# Mutating a nanobody against a YcxB-like protein

The target is a YcxB-like protein domain-containing protein from Bacillaceae.

Target sequence: MSEIILLKATSSSKLKMAIENLSSEEWFRELYVDARYTHVFWHNNKIIKVLLVPANIELLKKDEKKAQEFIELVKDCSKK

Starting nanobody, numbered sequentially along its chain: QVQLQESGGGLVQAGGSLRLSCAASGYTVSSYPNGWYRQAPGKEREFVAAIFSNGITYYADSVKGRFTISRDNAKNTVYLQMNSLKPEDTAVYYCAAFIGSRSRSGDYWGQGTQVTVSS

The two are predicted to dock like this:
């Protein structure tokens, strides 16, 4: 398997884990299930970059202000 | 390649029950969140229920306690058990999957199955 293919497979696994981790948060479940925004988590580069960093996931769970900023980023990225 | 096929809709009296099935192919239902949505005539599509890869479920307030989402990983199928049905539950019900793999990325929806609840 080429290094590029392996790297992308690893990123896909991290993204799945991030979404699974955040699914413990009610605000995330509410955001995720809104059909306007769901595909953003899997396809938008700005959102994916946030989710691929484990420290960001922990911050989103602990800090309401950061969670609200992320919610607004998701909504902004879905307007394209 | 990803396909979602709903079944189990029909006509039922208020207070009755139905079980919807969503047979999935082209991906593994336990690997991604799956959901049920519905659309009544003249209304926007609305969320009904979701099951996340770790098994956590989430429901719209209007169906909480009456509907149960589940999955059978061996059959690669997602279910919606609908109990205590009301006329306001009348809608086309859609199964949805949101997949982020390179070859199958996208928002995938079934064709929908009609649920009609008579008073």
């Amino acid at each position: 398997m080429s290094e590029i293919i392996l790297l992308k497979a690893t990123s896909s696994s991290k993204l799945k884990m991030a979404i699974e981790n955040l699914s413990s948060e009610e605000w995330f479940r509410e955001l995720y299930v809104d059909a306007r925004y769901t595909h953003v988590f899997w396809h938008n580069n700005k959102i994916i970059k946030v989710l691929l960093v484990p420290a960001n996931i922990e911050l989103l769970k602990k800090d309401e202000k950061k969670a609200q900023e992320f919610i607004e980023l998701v909504k902004d990225c879905s307007k394209k | 390649q990803v396909q979602l096929q709903e079944s189990g809709g029909g006509l039922v009296q208020a207070g009755g029950s139905l079980r919807l099935s969503c047979a999935a192919s082209g991906y593994t239902v336990s690997s991604y969140p799956n959901g049920w949505y519905r659309q009544a005539p003249g209304k926007e599509r609305e969320f009904v229920a979701a099951i996340f890869s770790n098994g956590i479920t989430y429901y719209a307030d209007s169906v909480k306690g009456r509907f149960t989402i589940s999955r059978d990983n061996a059959k690669n199928t997602v279910y919606l058990q609908m109990n205590s049905l009301k006329p306001e539950d009348t809608a086309v019900y859609y199964c949805a999957a949101f997949i982020g793999s390179r070859s199958r990325s996208g928002d995938y929806w079934g064709q929908g199955t009609q649920v009609t609840v008579s008073s």

All structures and binding effects described here are computed predictions, not measurements.

## Phenylalanine 52 to isoleucine

Binder Phe52, in CDR2, rests against target Ser23, Arg29 and Tyr32. Is binding enhanced by isoleucine here?

Result: No, predicted binding is diminished. The mutant cannot be placed reliably on the target, but a smaller, branched side chain probably covers this patch less well than a flat ring.

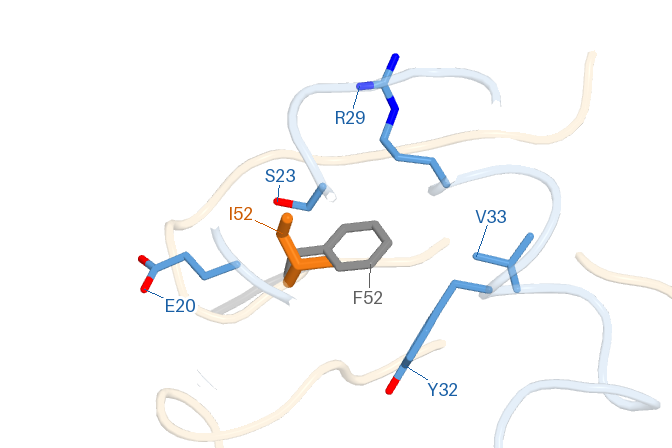
Phenylalanine 52 (old, gray) to isoleucine (new, orange), overlaid on the parent pose near target Ser23, Arg29 and Tyr32 (blue). Here and below, any dashes link polar atoms that lie close in one sampled model; some don't hold up in repeat predictions, and the text doesn't count them.

## Serine 31 to tryptophan, glycine 100 to threonine

Binder Ser31 (CDR1) grazes target Lys16, while Gly100 (CDR3) grazes target Ser12 and Trp42. With these mutations, would the binder hold on more firmly?

Result: No, about as firmly as before in the prediction, so the parent sequence stays. Thr100 meets target Leu15, Lys16 and Trp42, while Trp31 remains peripheral. Losses may offset the gain: binder Tyr32 leaves target Trp42, and binder Gly106 loses its backbone hydrogen bond to target His43.

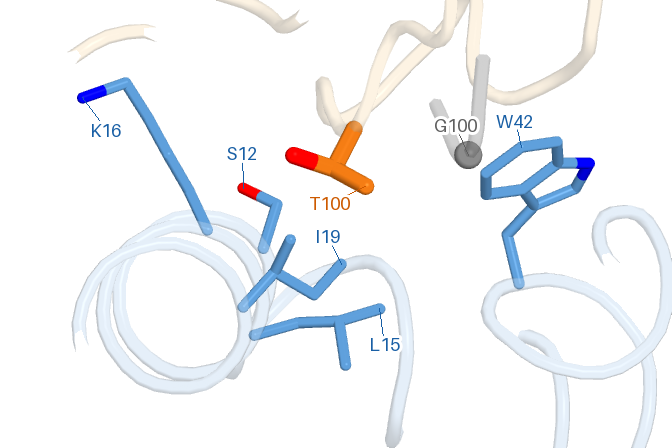
Glycine 100 to threonine, with target Leu15, Lys16 and Trp42.

## Alanine 50 to glycine

Binder Ala50, in CDR2, just reaches target Val33. Does glycine leave binding intact?

Result: No, it impairs predicted binding, and the pose is uncertain. Removing the methyl group may leave a gap or loosen the backbone.

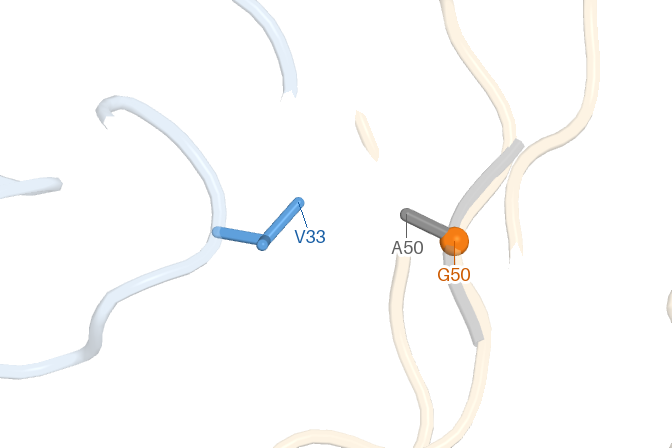
Alanine 50 to glycine, overlaid on the parent pose beside target Val33.

## Phenylalanine 52 to leucine, aspartate 107 to asparagine

Binder Phe52 covers target Ser23, Arg29 and Tyr32, and binder Asp107 (CDR3) lies against target His39. What does this pair do to affinity?

Result: It lowers predicted affinity, with no dependable pose. Losing the ring is a plausible cause, as with isoleucine, but Asn107 could contribute.

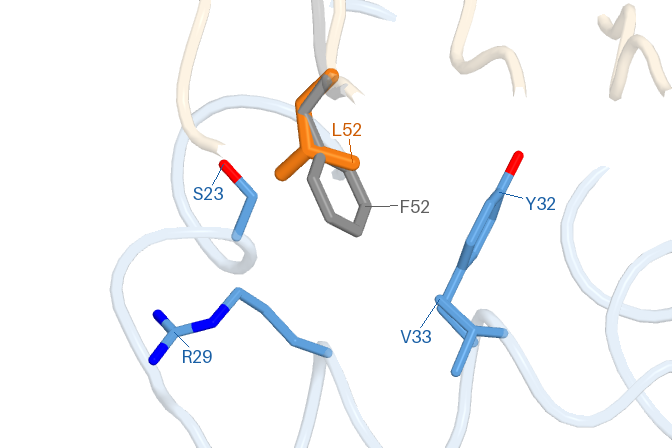
Phenylalanine 52 to leucine, overlaid on the parent pose near target Ser23, Arg29 and Tyr32.

## Tyrosine 58 to arginine, isoleucine 99 to leucine

Binder Tyr58 (CDR2) lies across target Arg29, Glu30 and Val33, while binder Ile99 (CDR3) skims target Trp42 and His43. Would this mutant improve on the parent sequence?

Result: No, it is a predicted setback, and its placement is unclear. Arg58 might be repelled by target Arg29, though neither mutation is tested alone.

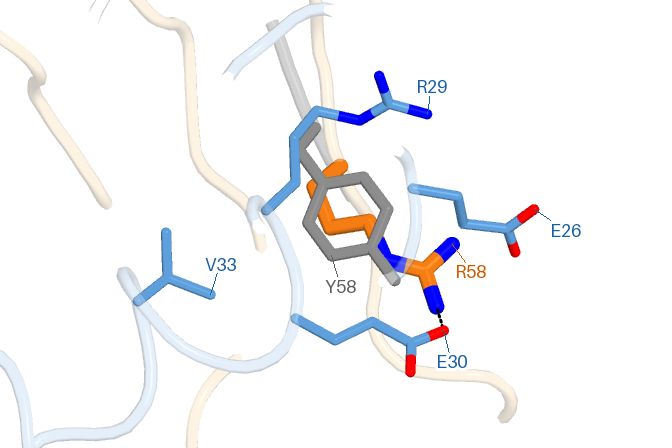
Tyrosine 58 to arginine, with target Arg29, Glu30 and Val33.

## Tyrosine 58 to arginine, serine 105 to threonine

Binder Tyr58 covers target Arg29, Glu30 and Val33, and binder Ser105 (CDR3) contacts target His43. Does this mutant bind less or more avidly than the parent sequence?

Result: Less avidly, by prediction, and without a reliable pose. Two setbacks sharing Arg58 suggest that the tyrosine matters.

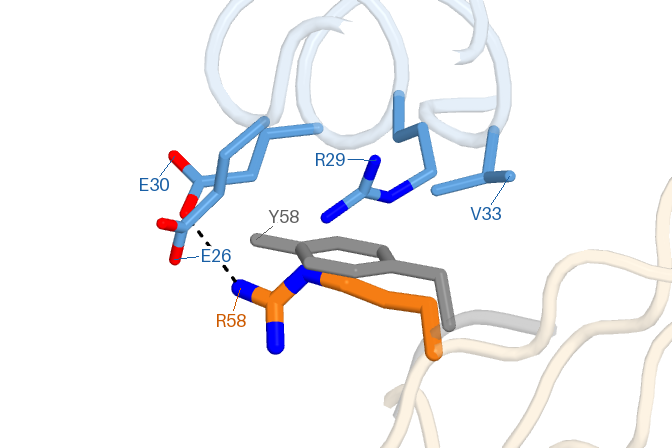
Tyrosine 58 to arginine, near target Glu26, Arg29, Glu30 and Val33.

## Serine 53 to asparagine, asparagine 54 to lysine

In CDR2, Ser53 brushes target Glu20, while binder Asn54 hydrogen-bonds to target Ser23 and the Glu20 backbone. Is binding enhanced in this mutant?

Result: No, predicted binding is essentially unaltered, and neither mutation is kept. Both new residues contact Glu20, Asn53 through a hydrogen bond, and the binder's Ser31 backbone bonds to target Lys16. Losing the hydrogen bonds of binder Asn54 and Gly106 may cancel these gains.

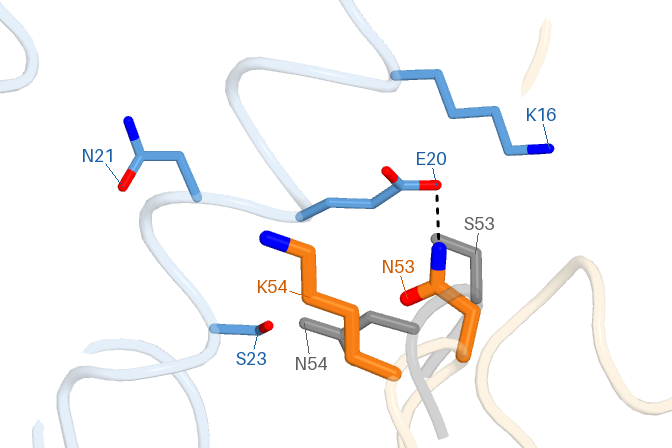
Serine 53 to asparagine and asparagine 54 to lysine, with target Lys16, Glu20 and Ser23.

## Isoleucine 56 to valine, arginine 102 to lysine

Binder Ile56 (CDR2) sits against target Ser24, and binder Arg102 (CDR3) scarcely reaches target Lys8. Would these substitutes give a firmer hold?

Result: No, the modelled hold is about as firm, and the parent sequence stays. Val56 only grazes target Ser23 and Arg29, and Lys102 remains marginal. These conservative changes seem to cost little.

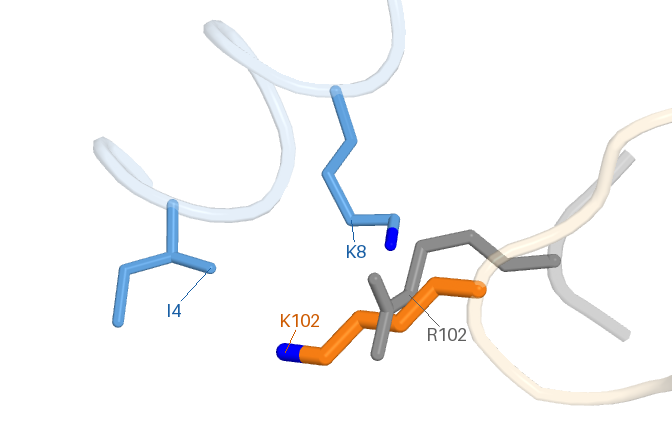
Arginine 102 to lysine, with target Ile4 and Lys8.

## Alanine 50 to lysine, arginine 102 to glutamine

Binder Ala50 and Arg102 lightly touch target Val33 and Lys8, respectively. Does this pair leave binding intact?

Result: No, computed binding is impaired, and no trustworthy pose emerges. A long, charged lysine may fit poorly beside hydrophobic Val33, although its effect is not isolated.

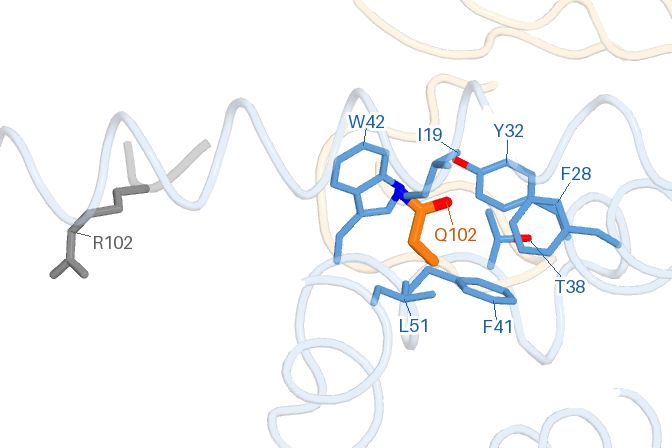
Arginine 102 to glutamine, overlaid on the parent pose, with target residues including Tyr32, Thr38 and Trp42.

## Phenylalanine 52 to glutamine, tyrosine 58 to histidine

Both binder rings lean on target Arg29 and its neighbours. What does replacing them do to affinity?

Result: It lowers expected affinity and leaves the pose unresolved. Smaller, more polar side chains probably sacrifice broad packing surfaces.

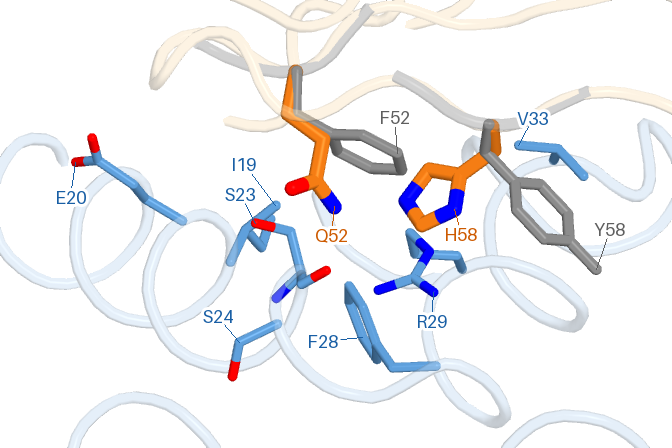
Phenylalanine 52 to glutamine and tyrosine 58 to histidine, overlaid on the parent pose near target Ser23, Arg29 and Val33.

## Aspartate 107 to tyrosine

Binder Asp107 rests on target His39. Would swapping in tyrosine improve the binder?

Result: No, it is predicted to be a lateral change and is not kept. Tyr107 contacts target Ala35 and Thr38 and hydrogen-bonds to the Val33 backbone. Perhaps balancing this, binder Tyr32 and Gly106 lose their links to target Trp42 and His43, respectively.

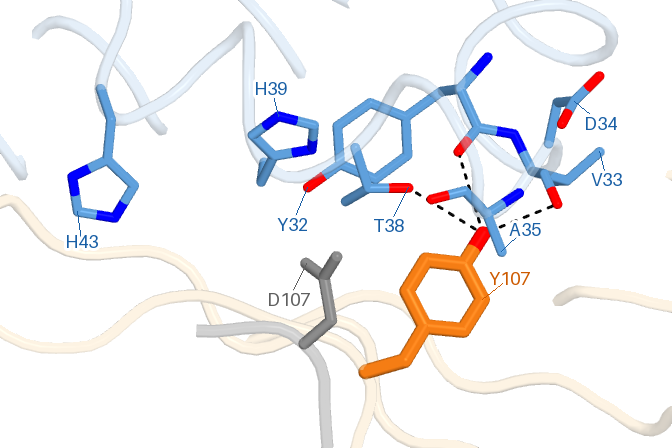
Aspartate 107 to tyrosine, with target Val33, Ala35, Thr38 and His39.

## Aspartate 107 to proline

Binder Asp107, against target His39, lies near the end of CDR3. Does the proline mutant bind less or more avidly?

Result: Far more avidly, by prediction, and it becomes the parent sequence. Pro107 settles on target Ala35, whose backbone gains a hydrogen bond from binder framework Tyr37. Binder Ala50 closes on target Val33, and the binder's Ser31 backbone bonds to target Lys16, although binder Tyr32, Asn54 and Gly106 give up contacts. Tyrosine also removes the charge and reaches Ala35, so proline's advantage may lie in restraining the loop.

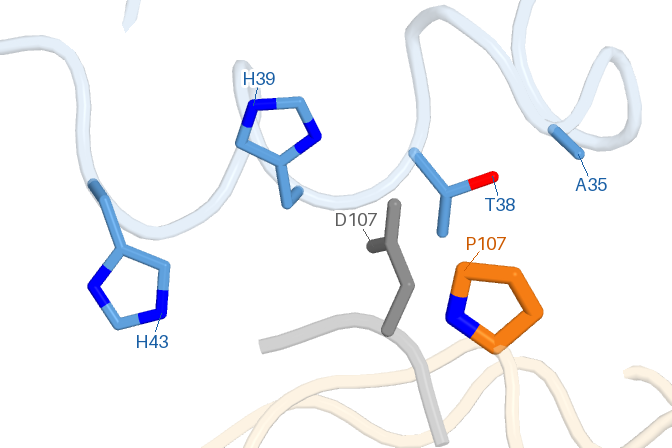
Aspartate 107 to proline, with target Ala35, Thr38 and His39.

## Glycine 100 to glutamate, arginine 104 to proline

In CDR3, Gly100 skims target Trp42, while binder Arg104 has no consistent target partner. Is binding enhanced by this pair?

Result: No, predicted binding is diminished. Glu100 meets Trp42 and hydrogen-bonds to target Ser12, but binder Tyr37 and Ala50 lose their recent gains. A charge may be unwelcome beside Trp42, or Pro104 may distort the loop.

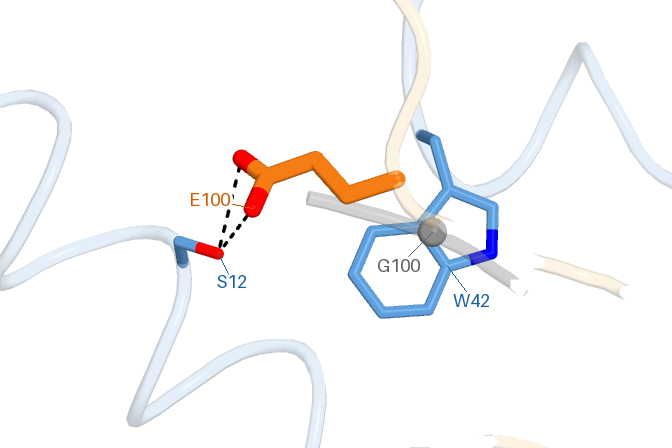
Glycine 100 to glutamate, with target Ser12 and Trp42.

## Proline 33 to threonine, glycine 100 to isoleucine

Binder Pro33 (CDR1) contacts target Tyr32, and binder Gly100 just reaches target Trp42. With both replaced, would the binder hold on more firmly?

Result: Yes, more firmly in the prediction, and this becomes the parent sequence. Thr33 keeps the Tyr32 contact, while Ile100 nestles among target Ser12, Leu15, Lys16, Ile19 and Trp42. The pose shifts: binder Phe98 and the Ile99 backbone engage Trp42, while binder Ser31 and Tyr37 lose their hydrogen bonds to target Lys16 and Ala35. Filling this largely hydrophobic patch plausibly helps, but Thr33 may share the credit.

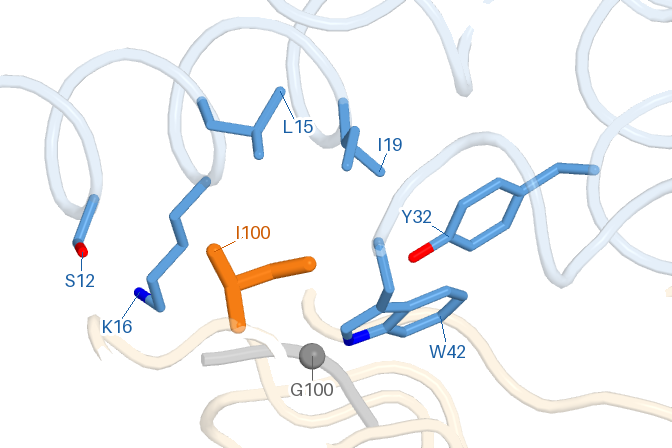
Glycine 100 to isoleucine, with target Leu15, Lys16, Ile19 and Trp42.

## Phenylalanine 52 to asparagine, asparagine 54 to leucine

Binder Phe52 now covers target Ser23, Arg29, Tyr32 and Val33, and binder Asn54 hydrogen-bonds to Ser23. Do these mutations leave binding intact?

Result: No, they severely impair predicted binding, with no credible placement. The likely cost is losing both the ring and a hydrogen-bonding side chain.

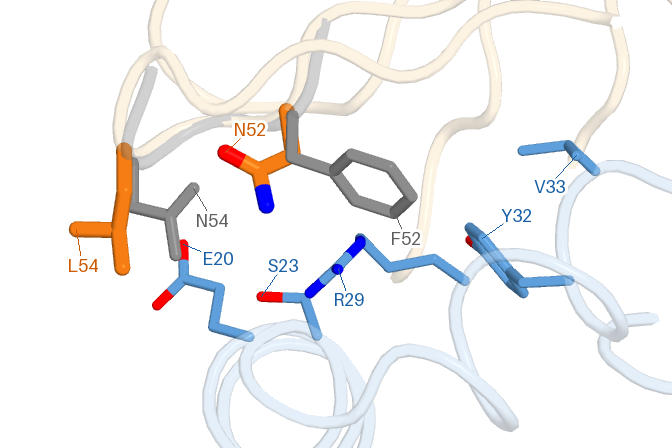
Phenylalanine 52 to asparagine and asparagine 54 to leucine, overlaid on the parent pose near target Ser23, Arg29 and Tyr32.

## Tyrosine 32 to tryptophan, phenylalanine 98 to tyrosine

Binder Tyr32 (CDR1) lies against target Lys16, and binder Phe98 (CDR3) against target Tyr32 and Trp42. What do these swaps do to affinity?

Result: They lower predicted affinity sharply. Trp32 retains Lys16, but Tyr98 trades Trp42 for target Thr38. Binder Ile99 loses its bond to Trp42, and binder Ile100 parts from Lys16. Either added bulk or the new hydroxyl may upset a close fit.

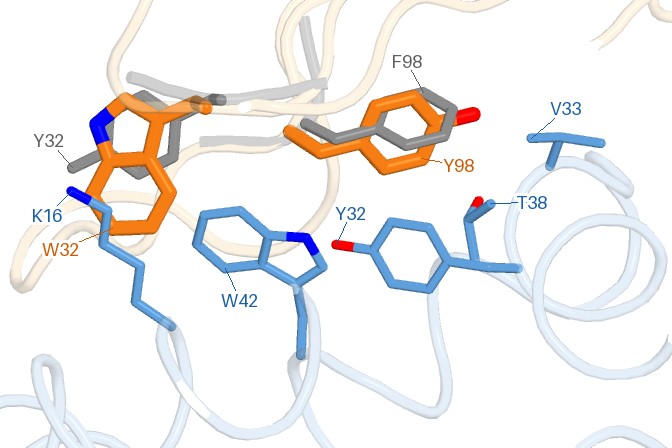
Tyrosine 32 to tryptophan and phenylalanine 98 to tyrosine, with target Lys16, Tyr32, Thr38 and Trp42.

## Serine 31 to threonine, arginine 102 to leucine

Binder Ser31 brushes target Lys16 and Glu20. Binder Arg102 now lies along target Lys8 and Ala9, its backbone hydrogen-bonded to target Ser12. Would this mutant improve on the parent sequence?

Result: No, it is a computed setback. Thr31 presses on Lys16, and Leu102 keeps Lys8 and Ala9 but loses the Ser12 bond. Binder Ile99 also loses its bond to target Trp42, suggesting a less well seated CDR3.

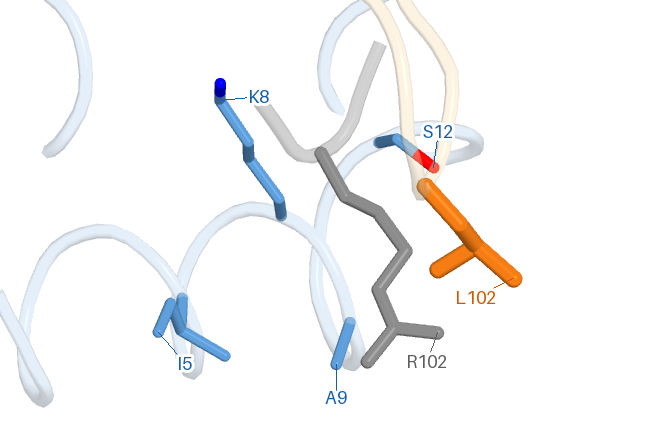
Arginine 102 to leucine, with target Lys8, Ala9 and Ser12.

## Arginine 102 to phenylalanine

Binder Arg102, touching target Lys8, Ala9 and Ser12, changes alone here. Does the mutant bind less or more avidly?

Result: Less avidly, as modelled. Phe102 keeps Lys8 and the Ser12 bond but loses Ala9. A flexible, charged side chain may suit this helix surface better than a rigid, hydrophobic ring.

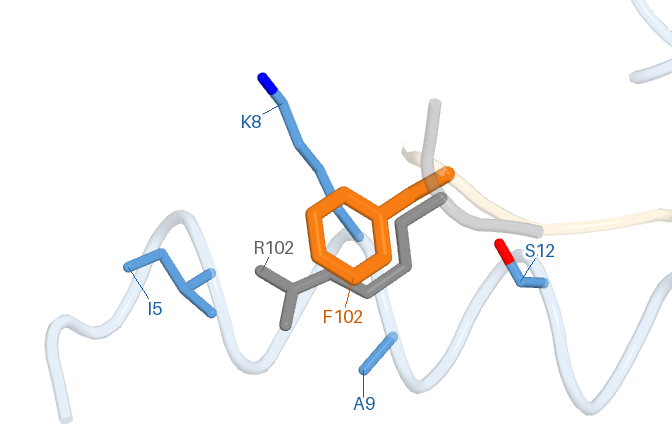
Arginine 102 to phenylalanine, with target Lys8, Ala9 and Ser12.

## What this target wants from a binder

The best design carries proline 33 to threonine, glycine 100 to isoleucine and aspartate 107 to proline. It is predicted to bind far better than the start, with a confidently modelled interface.

Final sequence: QVQLQESGGGLVQAGGSLRLSCAASGYTVSSYTNGWYRQAPGKEREFVAAIFSNGITYYADSVKGRFTISRDNAKNTVYLQMNSLKPEDTAVYYCAAFIISRSRSGPYWGQGTQVTVSS

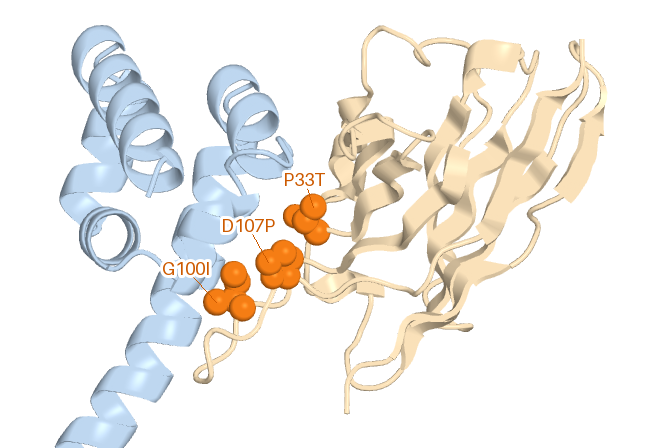
The final complex, with the target pale blue, the binder pale orange and the mutated side chains as orange spheres.

The predictions favor aromatic binder residues Phe52 and Tyr58 around target Arg29 and Val33, with small Ala50 nearby. Framework Tyr37 and Phe47 also meet Val33, while polar binder Ser53 and Asn54 hydrogen-bond to target Glu20 and Ser23.

In CDR3, they favor Pro107, the clearest single gain, and hydrophobic Ile100 against target Leu15, Ile19 and Trp42, though Ile100 is tested only with binder Thr33. They also favor keeping binder Phe98 beside Trp42 and binder Arg102 along target Lys8 and Ala9.

On the binder, they argue against nonaromatic replacements at 52, glycine at 50 and hydrophobic replacements at 102. Paired mutations cast more tentative doubt on Lys50, Arg58, His58, Glu100 with Pro104, and Trp32 with Tyr98. New contacts alone do not ensure a predicted gain, so check what each mutation costs elsewhere in the interface.